The target is a transglycosylase SLT domain-containing protein from Betaproteobacteria.

Target sequence: MTLTHMLGVPAVGAASIYPPVPPAYRNAARRHGVPAALLYAVALQESVLQLRGQRLPYPWTLNVEGRAERHPTYGAAVERLSALLDRSVRRVDCGALQVCWKYHAGKLGTPVLALNPWRNIDVGAAVLRERHDETPDWFVAAGRYHAPSNPERAERYARRVFARLARIRHV

Starting nanobody, with both chains numbered sequentially: QVQLQESGGGLVQAGGSLRLSCAASGSISSSSAMGWYRQAPGKQREFVAISVRRFTEYAGSVKGRFTISRDNAKNTVYLQMNSLEPEDTAVYYCNVFQDLGNYWGQGTQVTVSA

All structures and effects described here come from a structure prediction model, and real binding may differ.

## Ser31 and Ile50

The first design puts phenylalanine in place of the binder's Ser31 and aspartate in place of Ile50. Ser31, in CDR1, touches the target's Thr73 and forms a backbone hydrogen bond with Gly75. Ile50, in CDR2, rests against the target's Tyr74 and Val112.

Following these substitutions, the predicted complex is far less stable than the starting design, our first baseline. No reliable binding position emerges. Burying a charge at 50 is a plausible cause, though the bulky ring could contribute.

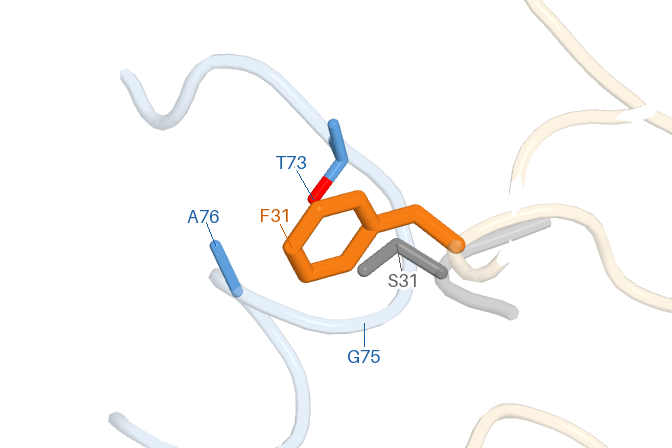
Phenylalanine at 31, overlaid on the baseline pose near the target's Thr73 and Gly75, with the old side chain gray, the new one orange and target residues blue. The close-ups each come from a single predicted structure, whose polar contacts are dashed; the text follows the consensus of the predictions, so the two can differ.

## Ser31 and Leu100

Next, alanine replaces Ser31, beside the target's Thr73, and isoleucine replaces Leu100, a CDR3 residue touching the target's Leu51, Tyr58, Pro59 and Trp60.

We'd expect this variant to bind much more weakly than the baseline. Its placement is uncertain, leaving no contacts to explain why such mild changes cost so much.

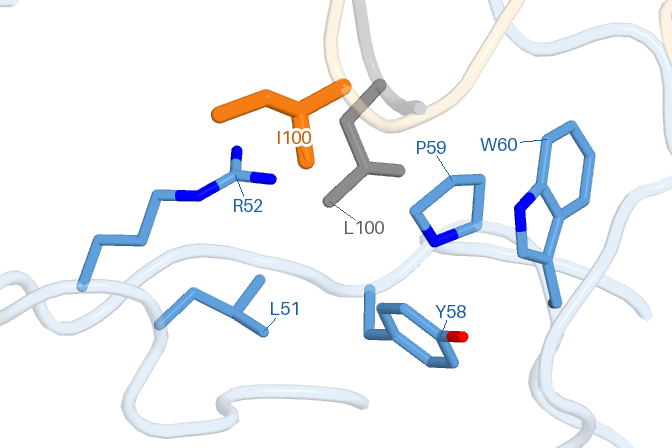
Isoleucine at 100, overlaid on the baseline pose near the target's Leu51, Tyr58 and Trp60.

## Arg53 and Phe55

In CDR2, serine replaces Arg53 and leucine replaces Phe55. The arginine lies along the target's Gly75 and Ala76 and forms a salt bridge with Glu79, while the phenylalanine covers Val78, Glu79, Ser82 and Val112.

Compared with the baseline, this binder shows a large predicted loss of affinity, with no dependable pose. Two smaller side chains may leave too much of the target's helix uncovered.

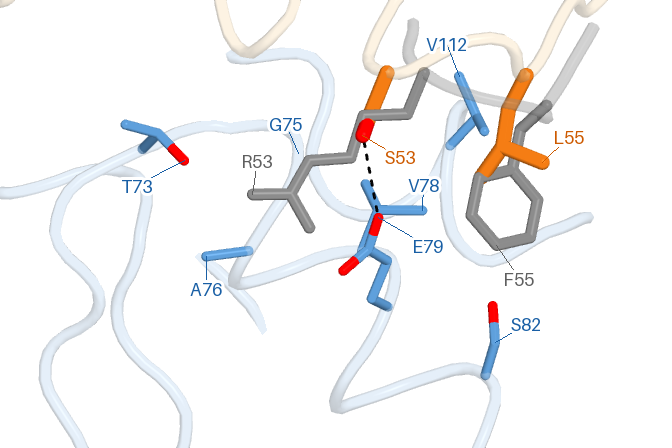
Serine at 53 and leucine at 55, near the target's Gly75, Val78 and Glu79.

## Val52 and Phe55

Leucine in place of Phe55 now comes with alanine in place of Val52. Both original residues touch the target's Val112, and Val52 also meets Tyr74.

If these substitutions were made, binding would probably be badly compromised. The model cannot settle on a complex, perhaps because both changes shrink a shared hydrophobic contact.

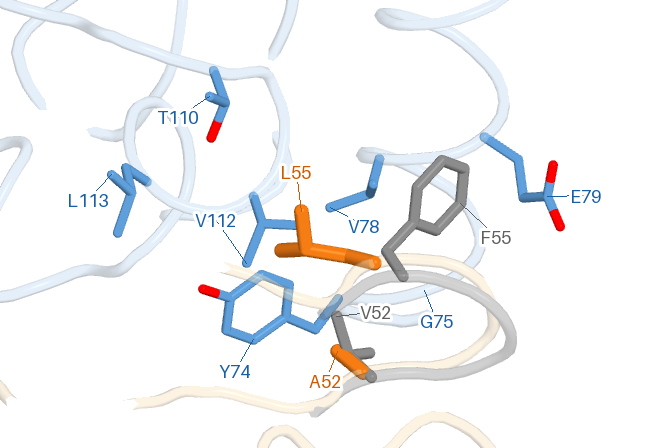
Alanine at 52 and leucine at 55, overlaid on the baseline pose near the target's Tyr74 and Val112.

## Phe55 and Glu57

Histidine replaces Phe55, the ring over the target's Val78, and tryptophan replaces Glu57, which hydrogen-bonds to the target's Thr110 and touches Val112 and Leu113.

The predicted verdict on binding: much worse, with no trustworthy pose. Histidine is more polar than phenylalanine, and tryptophan cannot accept a hydrogen bond as glutamate does, so either could be responsible.

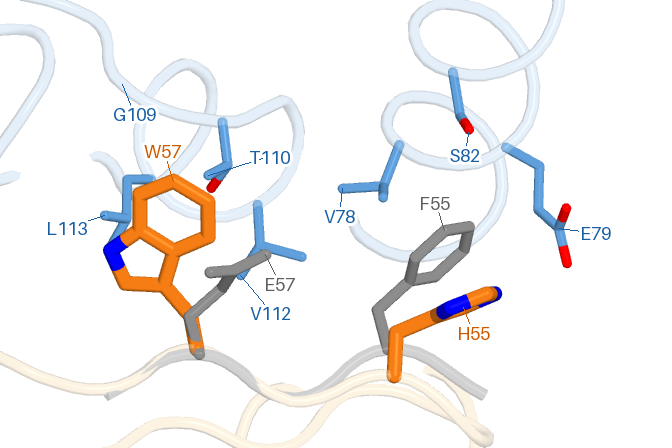
Histidine at 55 and tryptophan at 57, overlaid on the baseline pose near the target's Val78, Thr110 and Val112.

## Ile50 and Asp99

Valine replaces Ile50, against the target's Tyr74 and Val112, and glutamate replaces Asp99, which only grazes the target's Arg52.

After these changes, the modelled complex is far less stable and its arrangement is uncertain. Position 50 may need isoleucine's full reach, but its effect can't be separated from that of the glutamate.

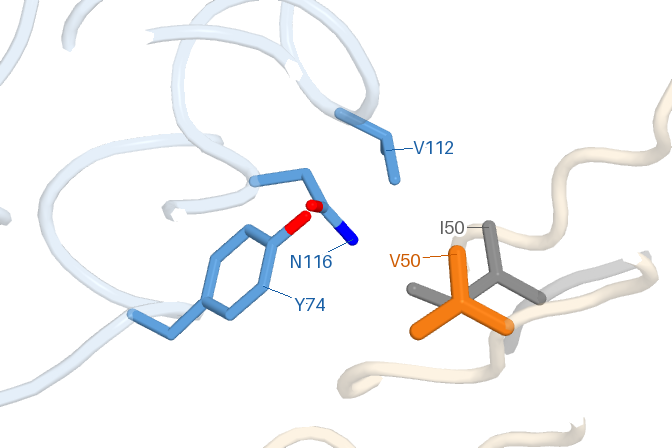
Valine at 50, near the target's Tyr74, Val112 and Asn116.

## Ser31

This design has only aspartate in place of Ser31, the neighbor of the target's Thr73 and Gly75.

We'd expect stronger binding than the baseline's, so Asp31 is carried forward. It keeps the Thr73 contact and the backbone hydrogen bond to Gly75. The contacts don't explain the gain, though a negative charge may suit this arginine-rich target.

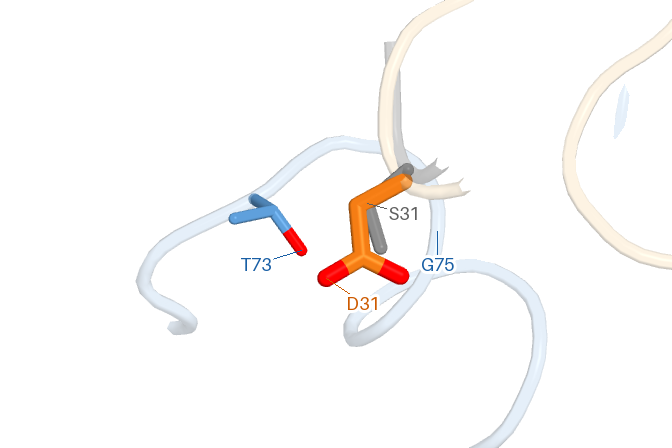
Aspartate at 31, beside the target's Thr73 and Gly75.

## Leu100

Proline replaces Leu100, which in the new baseline touches the target's Pro59.

The proline variant shows a large drop in predicted affinity. Pro100 just brushes the target's Arg52, although the binder's Phe97 gains contact with Tyr74. Proline restricts the backbone, which may be awkward for CDR3 in this particular sequence.

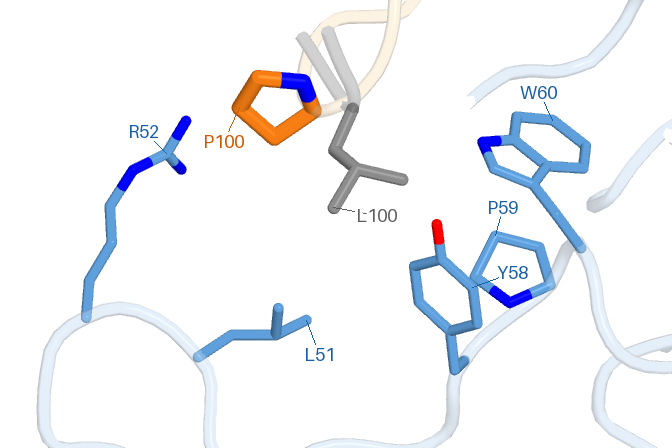
Proline at 100, near the target's Arg52 and Pro59.

## Arg53 and Asp99

Leucine replaces Arg53, which now touches just the target's Gly75, and glycine replaces Asp99, which has no lasting contact.

With this pair, binding would probably improve, and both join the baseline. Leu53 lies against the target's Gly75 and Glu79, while Gly99 comes lightly against Trp60, Pro72 and Thr73. In the framework, Tyr37 and Gln44 gain hydrogen bonds to the target's Asn116 and Arg31 respectively, though the binder's Val52 loses Tyr74. Leucine may fit the helix better, or glycine may let CDR3 settle closer.

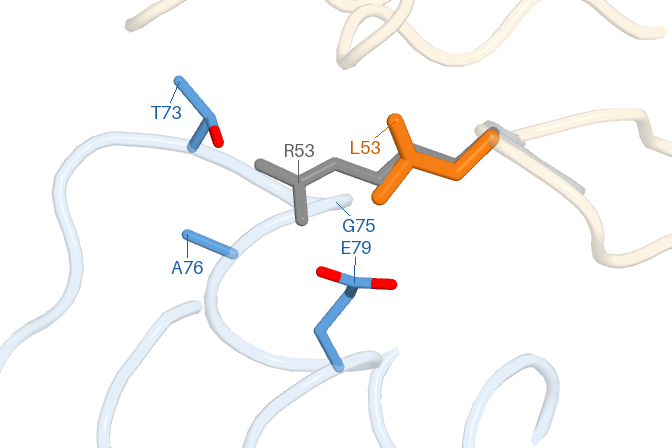
Leucine at 53, near the target's Gly75 and Glu79.

## Asp31

Glutamate replaces Asp31, which in this baseline hydrogen-bonds to the target's Thr73 as well as to the Gly75 backbone.

The computed verdict on binding: about steady, so Asp31 stays. Glu31 makes no persistent contact, which suggests that the shared negative charge matters more than those particular bonds.

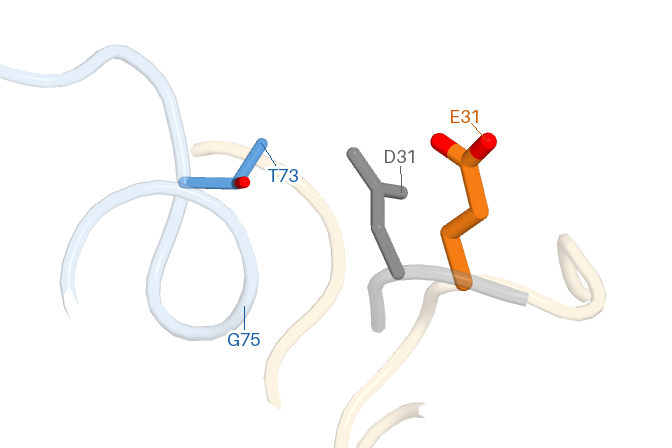
Glutamate at 31, near the target's Thr73 and Gly75.

## Leu53

Tyrosine replaces Leu53, which sits against the target's Gly75 and Glu79.

Following this substitution, the predicted complex is less stable. Tyr53 keeps Gly75 but loses Glu79, so a flat, rigid ring probably follows the helix surface less well than leucine.

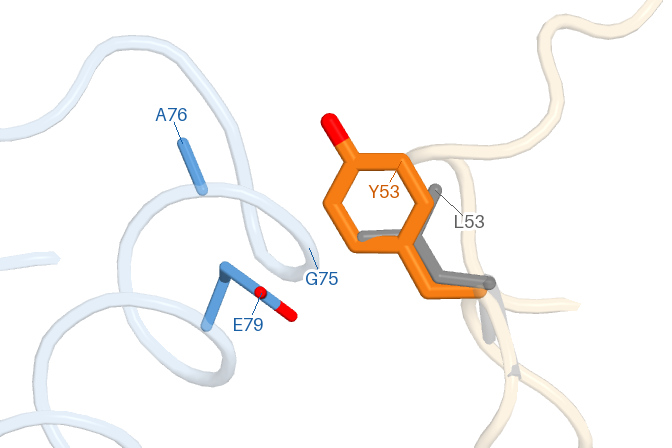
Tyrosine at 53, near the target's Gly75, Ala76 and Glu79.

## Leu100 again

Arginine replaces Leu100, currently touching the target's Leu51 and Tyr58.

We'd expect binding on par with the baseline, which keeps its leucine. Arg100 loses Tyr58 but still reaches Leu51, perhaps because its long carbon chain can stand in for leucine's.

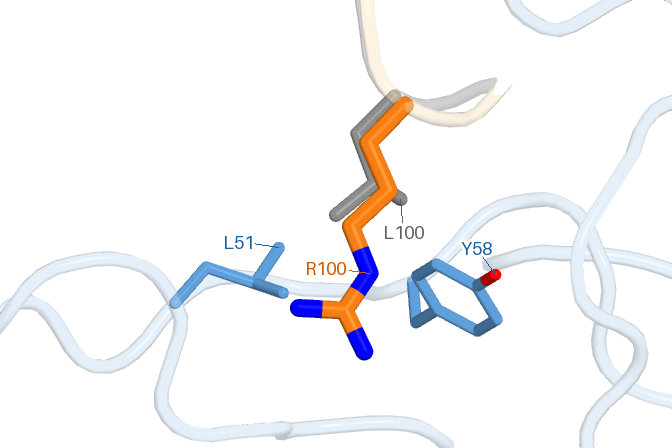
Arginine at 100, near the target's Leu51 and Tyr58.

## Asp31 and Phe55

Serine returns in place of Asp31, next to the target's Thr73, and arginine replaces Phe55, which covers the target's Val78, Ser82 and Val112.

Relative to the baseline, this binder loses a great deal of predicted affinity. Ser31 lacks the hydrogen bond to Thr73. Arg55 still touches both valines and adds a salt bridge to Glu79 and a hydrogen bond to Ser82. Elsewhere, the binder's Val52 regains Tyr74 and Asn95 loses the target's Trp118. The new polar bonds apparently cannot repay the combined loss of an aromatic ring and an earlier helpful substitution.

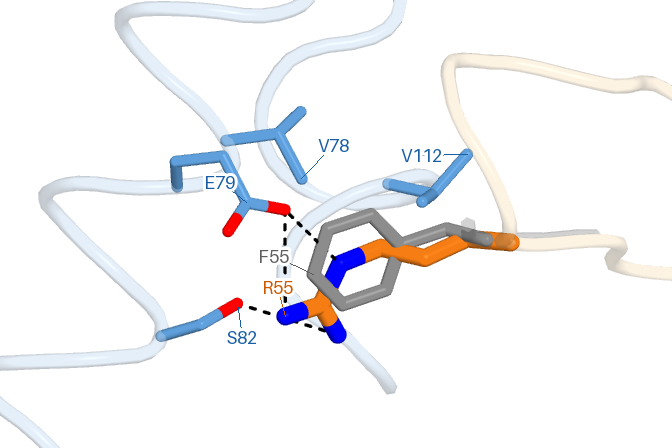
Arginine at 55, among the target's Val78, Glu79, Ser82 and Val112.

## Arg54

Aspartate replaces Arg54, the CDR2 residue forming a salt bridge with the target's Glu79.

This change would probably weaken binding severely, and no credible pose remains. The likely reason is that an attraction to Glu79 becomes a repulsion.

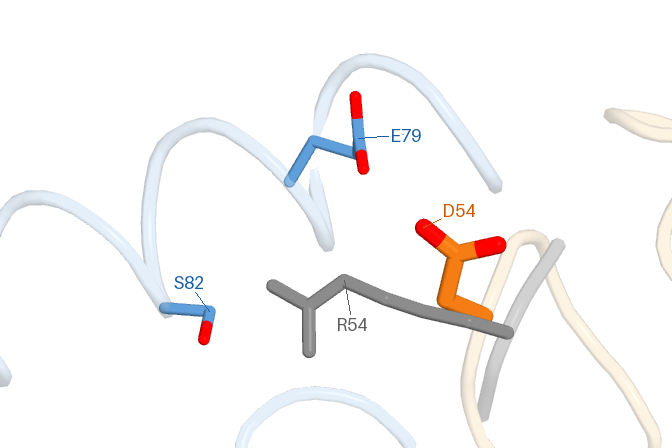
Aspartate at 54, overlaid on the baseline pose near the target's Glu79 and Ser82.

## Ala33 and Leu100

Glycine replaces Ala33, a CDR1 residue against the target's Tyr74, and proline replaces Leu100, beside the target's Leu51 and Tyr58.

The predicted verdict on binding: improved, and both are carried forward. Gly33 only skims Tyr74, and Pro100 holds on to Leu51. The binder's Val52 regains Tyr74 and Asn95 hydrogen-bonds to the target's Trp118, while Phe55 loses Ser82.

Proline at 100 fared badly before, so context seems to matter. The neighboring Gly99 may now accommodate its stiffness, or Gly33 may make room around Tyr74. Neither substitution can take the credit alone.

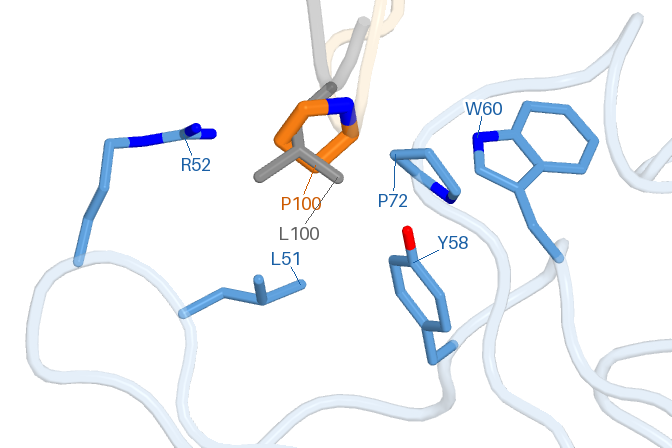
Proline at 100, near the target's Leu51, Tyr58 and Trp60.

## Gly99

Tyrosine replaces Gly99, whose backbone now hydrogen-bonds to the target's Trp60.

With tyrosine here, the modelled complex is less stable. Tyr99 reaches the target's Leu51 and the stretch from Leu56 to Trp60, hydrogen-bonding to the Pro57 backbone. However, the bond to Trp60 and Asn95's bond to Trp118 disappear, and Pro100 shifts from the target's Leu51 to Arg52. The ring seems to gain its contacts by displacing the rest of CDR3.

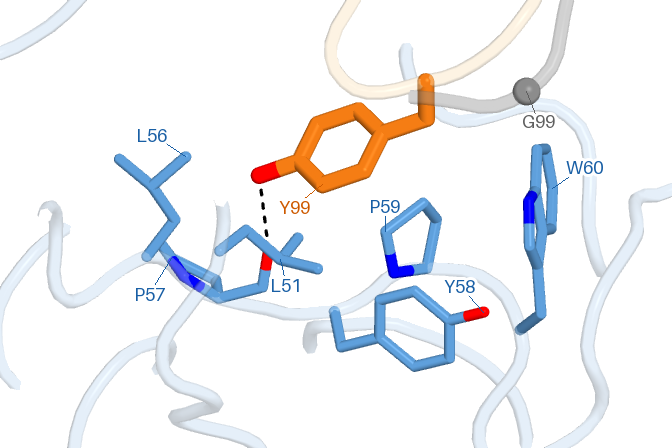
Tyrosine at 99, with the old binder overlaid on the new pose, near the target's Leu51, Pro57 and Trp60.

## Val52 and Leu53

Proline replaces Val52, against the target's Tyr74, and tyrosine replaces Leu53, against Gly75 and Glu79.

We'd expect far weaker binding than the baseline's, and the model finds no convincing placement. Tyrosine was already unfavorable alone, and proline may add to the damage by distorting CDR2.

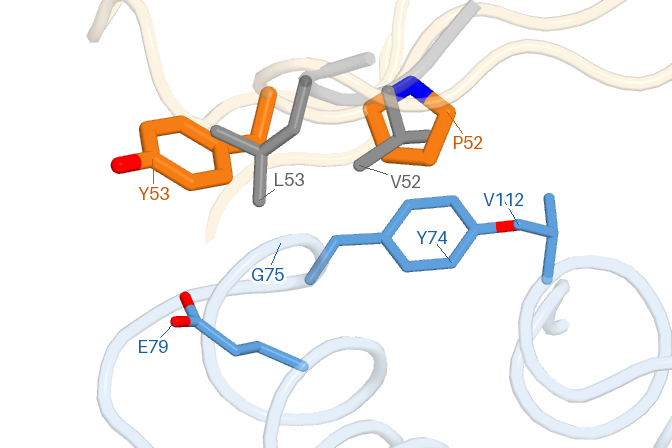
Proline at 52 and tyrosine at 53, near the target's Tyr74, Gly75 and Glu79.

## What the target wants

The best design carries Asp31, Gly33, Leu53, Gly99 and Pro100. It has a confidently modelled interface and is predicted to bind far better than the starting nanobody.

Final sequence: QVQLQESGGGLVQAGGSLRLSCAASGSISSDSGMGWYRQAPGKQREFVAISVLRFTEYAGSVKGRFTISRDNAKNTVYLQMNSLEPEDTAVYYCNVFQGPGNYWGQGTQVTVSA

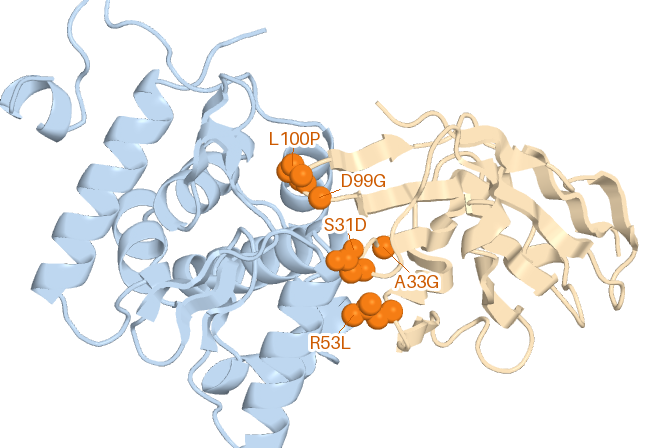
The final complex, with the target pale blue, the binder pale orange and the changed side chains as orange spheres.

The predictions favor a hydrophobic CDR2, with Ile50 and Val52 against the target's Tyr74, Leu53 along its helix and Phe55 over Val78 and Val112. Beside these, they favor a positive charge at 54 for the target's Glu79, Glu57 bonded to Thr110, and an acidic residue at 31. Evidence for 50, 52, 55 and 57 comes only from paired substitutions.

In CDR3, the favored combination is glycine at 99 followed by proline, with Gly33 alongside in CDR1. The binder's Tyr37, Asn95, Phe97, Asn102 and Trp104 surround the target's Trp118, while Gln44 and Phe47 meet its Arg31 and Leu113, though none of these was varied.

The predictions argue against a negative charge at 54, tyrosine at 53 or 99, shrinking or charging the hydrophobic residues at 50, 52 and 55, and proline at 100 without its accompanying changes. Extra contacts alone do not assure better predicted binding.